The target is a protein from Bacillota that contains a type I restriction modification DNA specificity domain. The site considered here consists mostly of loops, with a few helix and strand residues, and offers exposed backbone groups as well as side chains. The binder is a nanobody (VHH). All structures and outcomes described here are computed predictions, and none has been checked by experiment.

Target sequence: MSKLDDLIKEFCTNGVEYLKVKDIYTRLKGTSITAGKMKEIETKNGEIRIFAGGKTVINAKEDDIPNANITRVPAVLVQSRGVIDVIYFESPFTFKNEMWAYTHEKTTTVKYLYYVLKF

Starting nanobody sequence: QVQLQESGGGLVQAGGSLRLSCAASERIDRFWPMGWFRQAPGREREFLAQIIGSGDYTYYAESVKDRTTISRDNAKNTVYLEMNNLNADDTGIYFCAAVRSNGQYRRGELDYWGQGTQVTVSS

A model of the two together, with the target as the first chain:
Amino acid sequence: MSKLDDLIKEFCTNGVEYLKVKDIYTRLKGTSITAGKMKEIETKNGEIRIFAGGKTVINAKEDDIPNANITRVPAVLVQSRGVIDVIYFESPFTFKNEMWAYTHEKTTTVKYLYYVLKF
Amino acid sequence: QVQLQESGGGLVQAGGSLRLSCAASERIDRFWPMGWFRQAPGREREFLAQIIGSGDYTYYAESVKDRTTISRDNAKNTVYLEMNNLNADDTGIYFCAAVRSNGQYRRGELDYWGQGTQVTVSS
């Protein structure tokens, strides 16, 4: 059972509610990108935020990110290894595949997930 | 597969408003972004606004955000663009576009485009 599944199960103490949380939110696809490539494309004027494990965050121009899965809706990101960290983000972004991200069509529902997982 | 039809273009006086409609030929999924773009002669196509889902997520180009509104009517499968205080720089062909996605897309990967509707702003 993944750490994310453990977190959802812990915060959703009713078994039925646990399954509904996984069914309600849409899981987002990350981008396959190496740390070396991230260093190469990093620029302060980049319009896309890139999140990686270990709390690494850079900005890059969209055209410089190979095969990017760019998210343009509010989302919650979760670090899947080590100390669990939960991030709410509204600007355009992508993330390395080792992280998880979830969204919902309603912003208040995305914020609800953030607060449930953070606290 | 999805066909988009713009309407509402034409000649508009400077200082006036435009109100465009974009009808989709089938039900639009809750995560399908739909948006408006425009193209002046000799220029690249310019993003104006987008709306995603049930209409909770809207985004606007900085240059037009204070005078532009995007909205949708899911029952009619239609997206609307309203823009006020028009000037000559607003002249161009206005396109509706959509992509099948879950809120993830790259700017160059919009799948469906309408034919466009001409807006001409006169002084």

Residues are numbered sequentially along each chain, without an antibody numbering scheme. In the starting model, the nanobody's third binding loop, CDR3, runs along target Ile70 to Arg72. CDR2 lies over target Val73 and Pro74, and CDR1 meets target His104 and Glu105. Each trial alters the template, meaning the best design so far, and is compared with it. All changes are in the binder.

## Trial 1: Asp56 and Tyr105

The variant p.Asp56His/p.Tyr105Trp ranks worse than the template. In the template, Asp56 in CDR2 only grazes target Glu105 to Thr107. Tyr105 in CDR3 hydrogen-bonds through its backbone to target Ile70 and Arg72, and also rests against that arginine. The variant has no reliably modelled pose. Tryptophan's larger ring may fit poorly beside the arginine, but its effect cannot be separated from that of the histidine.

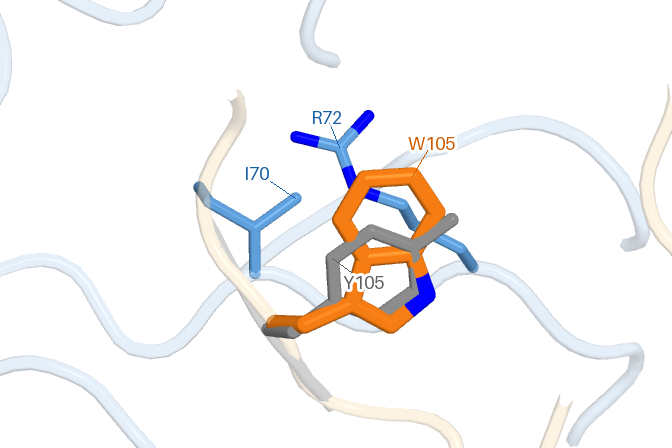
The p.Tyr105Trp change, with the old side chain in gray, the new one in orange, and target Ile70 and Arg72 in blue. Each close-up shows one of several predicted models, with close polar atoms joined by dashes; the text goes by what most predictions agree on, which may be fewer bonds.

## Trial 2: Tyr59 and Tyr105

Together, p.Tyr59Ser/p.Tyr105His are predicted to impair binding. Both tyrosines lie against target Arg72 in the template, and Tyr59, in CDR2, also hydrogen-bonds to its backbone. Aromatic rings are good partners for arginine's flat, positively charged end. Serine has no ring and histidine a smaller one, so weaker packing is a plausible cause, although the variant cannot be placed with confidence.

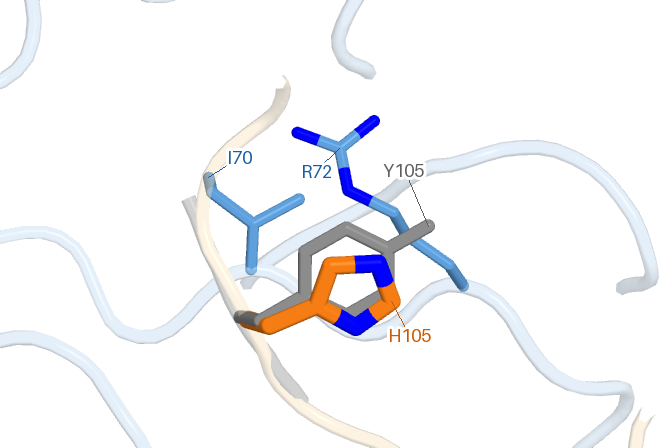
The p.Tyr105His change beside target Ile70 and Arg72.

## Trial 3: Arg30 and Phe31

With p.Arg30His/p.Phe31Arg, the nanobody underperforms in silico. In the template's CDR1, Arg30 touches target Glu105, while Phe31 covers target His104 and Glu105. The changes shift the positive charge along by one position and remove a hydrophobic ring. Either could disturb this edge of the interface, but the new contacts are too uncertain to read.

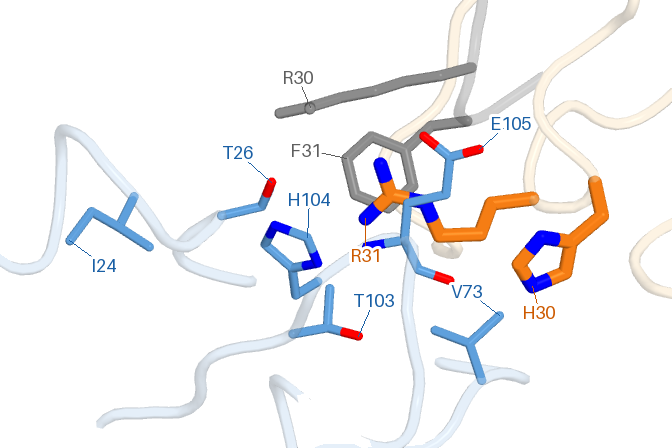
The p.Arg30His/p.Phe31Arg changes with target Ile24, Thr26, Val73 and Thr103 to Glu105.

## Trial 4: Gly108

The single change p.Gly108Asp is predicted to improve binding, and the variant becomes the template. Neither glycine nor aspartate at this CDR3 position keeps a steady contact with the target. Elsewhere, binder Tyr57 loses its packing against target Thr107, so the contacts do not explain the gain. Aspartate allows fewer backbone conformations than glycine and may help to settle the loop.

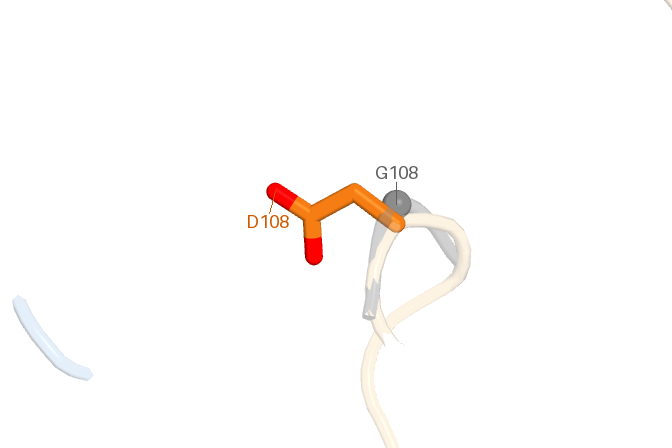
The p.Gly108Asp change, with no target residue near enough to be drawn.

## Trial 5: Arg30 and Gly103

The pair p.Arg30Gln/p.Gly103Arg scores far below the new template. Gly103, in CDR3, forms a backbone-to-backbone hydrogen bond with target Arg72 in the template. Such a close approach of two main chains may leave no room for a long side chain. Glutamine at binder position 30 also removes a positive charge beside target Glu105. No dependable pose emerges, and both changes may contribute.

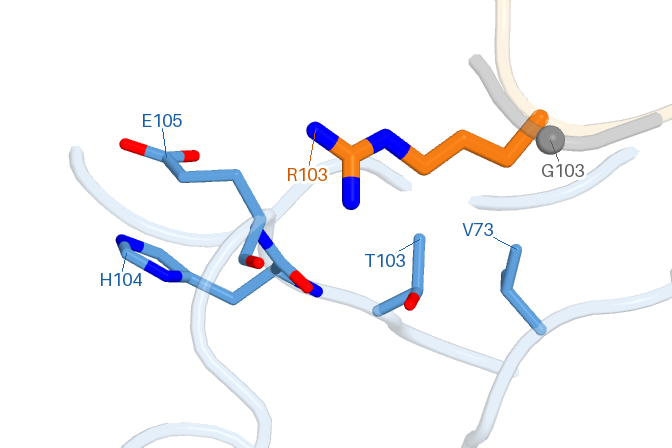
The p.Gly103Arg change with target Val73, Thr103, His104 and Glu105.

## Trial 6: Gly103 and Tyr105

A nanobody carrying p.Gly103Leu/p.Tyr105Pro is predicted to bind far more weakly. In the template, these two positions pair their backbones with target Arg72 and Ile70, respectively. Leucine adds bulk where there was none, while proline lacks an amide hydrogen and constrains the main chain. The combination probably disrupts the pairing, though there is no trustworthy pose to confirm it.

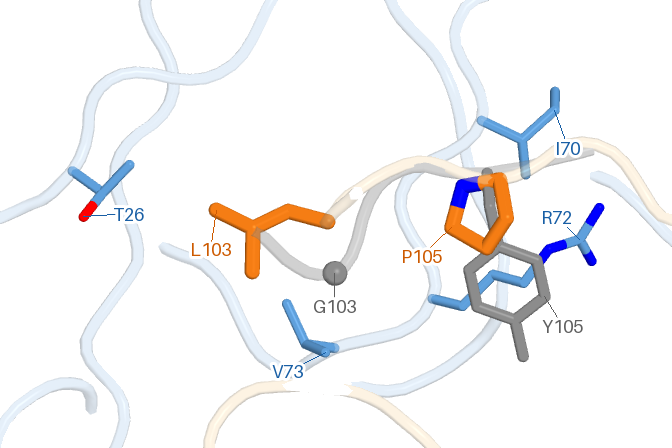
The p.Gly103Leu/p.Tyr105Pro changes with target Thr26, Ile70, Arg72 and Val73.

## Trial 7: Phe31 and Arg106

The variant p.Phe31Leu/p.Arg106Asn ranks far worse. In the template, binder Phe31 lies across target Thr103 to Glu105. Arg106 in CDR3 makes only glancing contact with a patch that includes target Glu62, Asp63 and Ile70. The variant's placement is uncertain. Leucine offers less flat surface than phenylalanine, and asparagine gives up a charge that could attract the acidic patch from a distance, so either loss may matter.

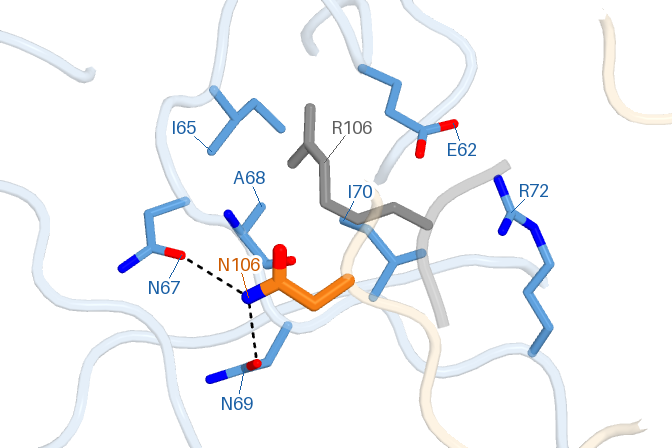
The p.Arg106Asn change with target Glu62, Ile65, Asn67 to Ile70 and Arg72.

## Trial 8: Tyr59

On its own, p.Tyr59Phe scores below the template. Binder Tyr59 now sits against target Pro92, and phenylalanine keeps that contact, a common pairing of an aromatic face with a proline ring. The only chemical difference is the missing hydroxyl group. The contacts do not reveal why its removal is unfavorable in this template.

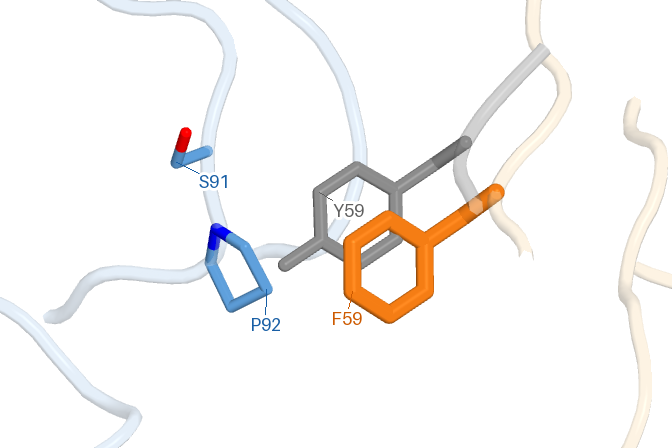
The p.Tyr59Phe change beside target Ser91 and Pro92.

## Trial 9: Asp29 and Ile52

The combination p.Asp29Asn/p.Ile52Thr underperforms the template in silico. Asp29 in CDR1 has no persistent target contact, whereas Ile52 in CDR2 makes a hydrophobic contact with target Val73. Asparagine removes a charge, and threonine is smaller and more polar than isoleucine. With no reliable model of the new interface, the decline cannot be assigned to either.

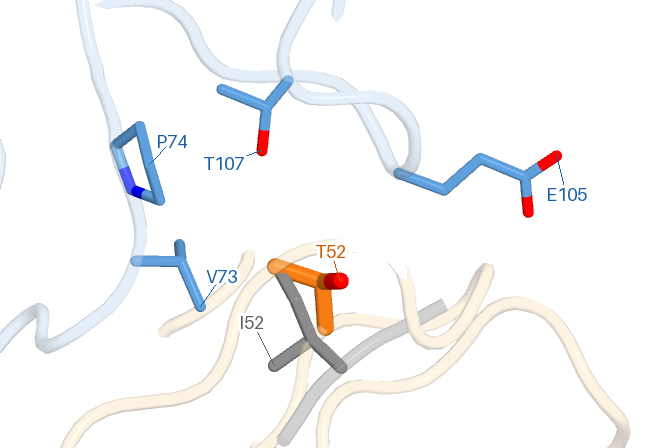
The p.Ile52Thr change with target Val73, Pro74, Glu105 and Thr107.

## Trial 10: Arg30 and Gly103

Introducing p.Arg30Lys/p.Gly103Arg is predicted to impair binding severely. Unlike glutamine in trial 5, lysine preserves the positive charge at the position facing target Glu105, yet again no convincing pose is found. Suspicion therefore falls on the shared change, arginine in place of the glycine that pairs with the backbone of target Arg72.

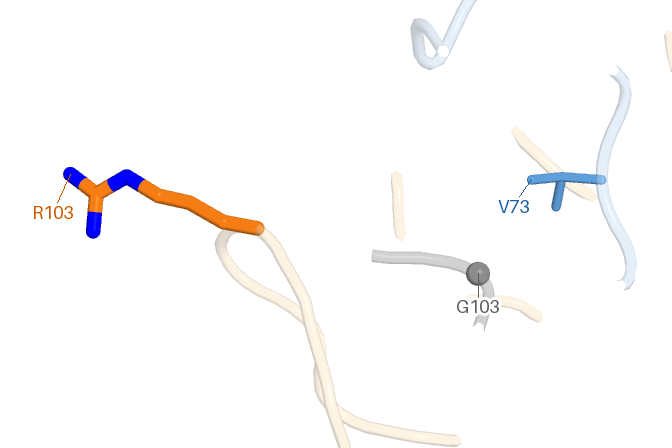
The p.Gly103Arg change near target Val73, with the variant laid onto the earlier design's pose.

## Trial 11: Ile52 and Leu110

The variant p.Ile52Thr/p.Leu110Pro outperforms the template in silico, and both changes are carried forward alongside Asp108. Where binder Ile52 rested on target Val73, Thr52 only brushes target Pro74, Glu105 and Thr107. Position 110 in CDR3 has no steady target contact as either leucine or proline.

The interface also shifts elsewhere. Binder Trp32 settles onto target Thr103, His104 and Glu105, while binder Phe31 leaves the latter two and binder Asn102 leaves target Thr26. A smaller residue at 52 and a stiffer CDR3 may together let the broad tryptophan ring reach this surface. Since Thr52 also appears in the poorer variant of trial 9, it cannot be credited alone.

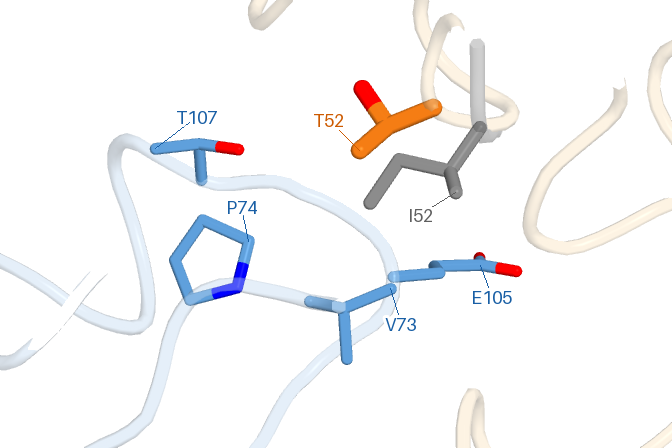
The p.Ile52Thr change, shown with target Val73, Pro74, Glu105 and Thr107.

## Trial 12: Tyr59 and Val99

Against the updated template, p.Tyr59Phe/p.Val99Ile ranks far worse. Binder Tyr59 lies against target Ser91 and Pro92 in the template, and Val99 in CDR3 makes no lasting target contact. The variant cannot be positioned reliably. Removing the hydroxyl was already unfavorable in trial 8, and the larger isoleucine might also disturb the base of CDR3, but their shares are unknown.

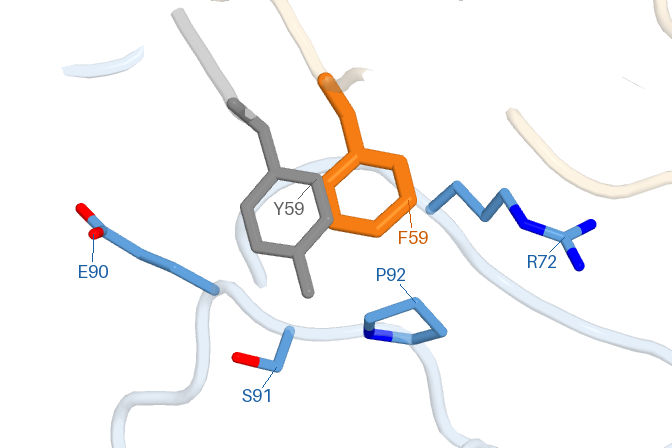
The p.Tyr59Phe change with target Arg72, Glu90, Ser91 and Pro92.

## Trial 13: Gly103

With p.Gly103Ile alone, the nanobody is predicted to bind far more weakly. The template's glycine hydrogen-bonds to the backbone of target Arg72, whereas the isoleucine variant has no credible pose. This trial isolates the position and agrees with the arginine and leucine variants. Charged and hydrophobic replacements fare similarly, which suggests a need for glycine's small size or its backbone freedom.

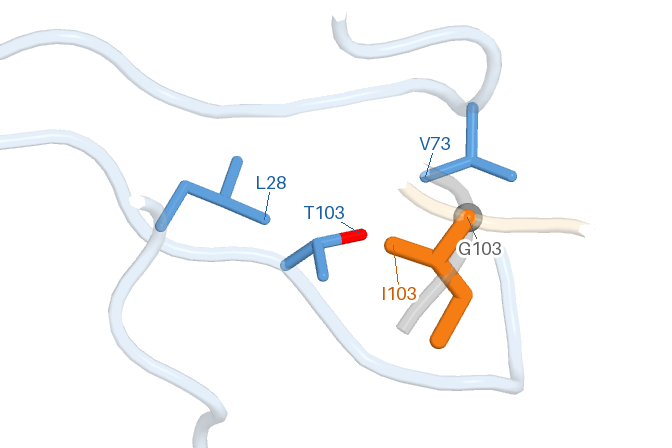
The p.Gly103Ile change with target Leu28, Val73 and Thr103.

## Trial 14: Asp56 and Tyr105

The pair p.Asp56Ser/p.Tyr105His scores far below the template. Binder Asp56, peripheral at the start, now packs against target Thr107 and hydrogen-bonds to both its backbone and its side chain. Binder Tyr105 still engages target Ile70 and Arg72. Serine may be too short to replace the carboxylate's bonds, and histidine may cover the arginine less well. Two separate anchors could thus be weakened, though the variant's pose is unresolved.

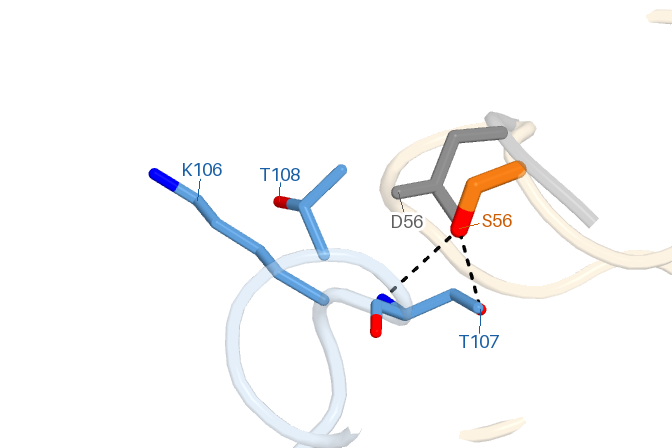
The p.Asp56Ser change with target Lys106, Thr107 and Thr108.

## Trial 15: Asp29

The change p.Asp29Pro is predicted to impair binding greatly. Neither residue holds a steady contact with the target, but nearby binder Trp32 loses its packing on target Thr103 to Glu105. Framework Glu44 of the binder also comes close to the like-charged target Asp63. Proline's restricted backbone probably reshapes CDR1, illustrating how a residue outside the interface can influence one within it.

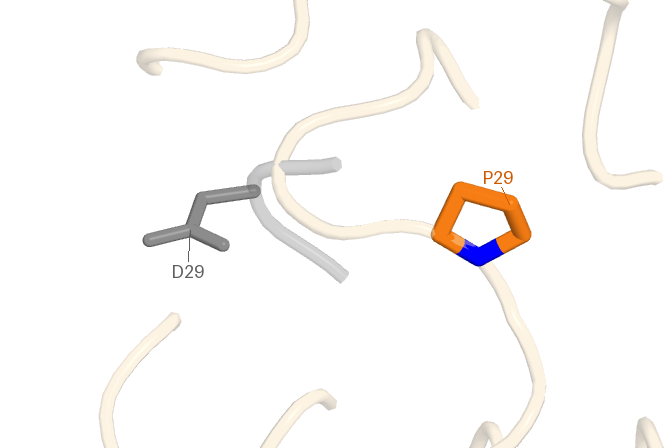
The p.Asp29Pro change, with the old binder laid onto the new pose and no target residue near enough to be drawn.

## Trial 16: Pro33 and Tyr59

The variant p.Pro33Ile/p.Tyr59Phe is predicted to bind more tightly and becomes the template. Ile33 in CDR1 contacts target Val73, as proline did, and Phe59 keeps tyrosine's contacts with target Ser91 and Pro92. The gain comes despite apparent costs: binder Asn102 leaves target Leu28, binder Arg107 loses its salt bridge to target Glu62, and binder Glu44 approaches target Asp63.

Isoleucine may fit the hydrophobic valine better, or free the backbone next to binder Trp32. The earlier poor results with Phe59 make position 33 the likelier source of the gain, but no variant tests it alone.

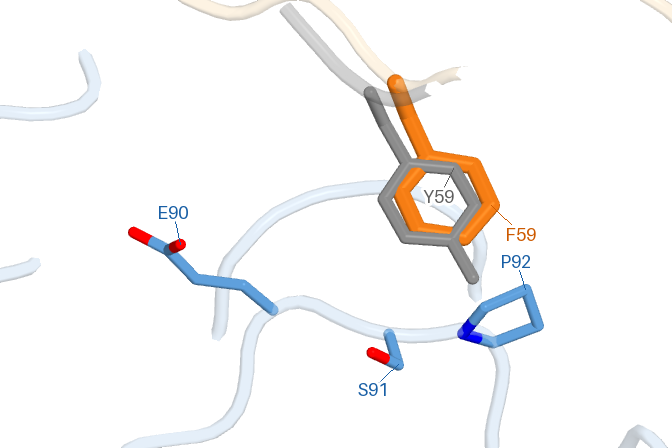
The p.Tyr59Phe change with target Glu90, Ser91 and Pro92.

## The resulting design

The best design is that of trial 16, p.Pro33Ile/p.Ile52Thr/p.Tyr59Phe/p.Gly108Asp/p.Leu110Pro. It ranks far better than the starting nanobody, and its interface is predicted with confidence.

Final sequence: QVQLQESGGGLVQAGGSLRLSCAASERIDRFWIMGWFRQAPGREREFLAQITGSGDYTFYAESVKDRTTISRDNAKNTVYLEMNNLNADDTGIYFCAAVRSNGQYRRDEPDYWGQGTQVTVSS

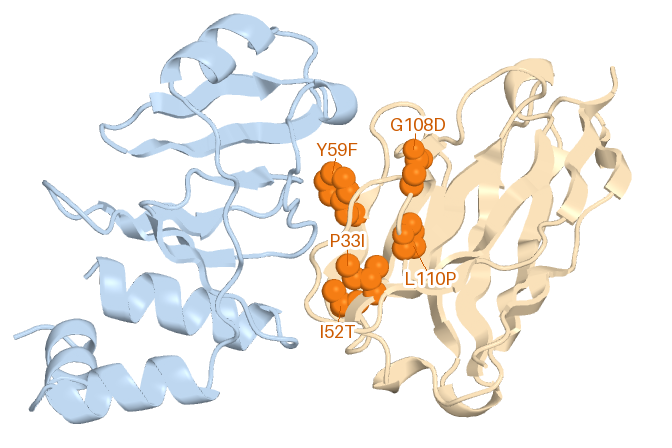
The whole final complex, with the target in pale blue, the binder in pale orange, and side chains that differ from the start as orange spheres.

## What the predictions favor

The predictions favor a binder whose CDR3 pairs backbone to backbone with target Ile70 and Arg72. In the binder, this calls for glycine at 103 and, among the residues tried, tyrosine at 105. Between them, Gln104 packs against target Leu28, Ile70 and Thr71, and hydrogen-bonds to target Thr71 and the backbone of target Lys29. Binder Arg107 adds salt bridges to target Glu47 and Asp63. Neither Gln104 nor Arg107 is varied, so their roles rest on modelled contacts alone.

Around this core, the models favor aromatic and hydrophobic binder side chains: Trp32 on target Thr103 to Glu105, Ile33 on target Val73, Tyr57 on target Pro74 and Glu90, and a ring at 59 on target Ser91 and Pro92. Polar CDR2 residues supply hydrogen bonds, with Gln50 and Ser54 reaching the backbones of target Arg72 and Glu105, and Asp56 holding target Thr107. Binder Asp108 and the pair Thr52 and Pro110 appear to help indirectly.

The predictions argue most clearly against a bulky side chain at binder position 103 and against proline at 29. Replacing binder Tyr105, Asp56, Arg30 or Phe31 also looks unfavorable, although each is tested only alongside another change. Thr52 and Phe59 occur in both better and worse variants, and are favored only in the combinations that were carried forward.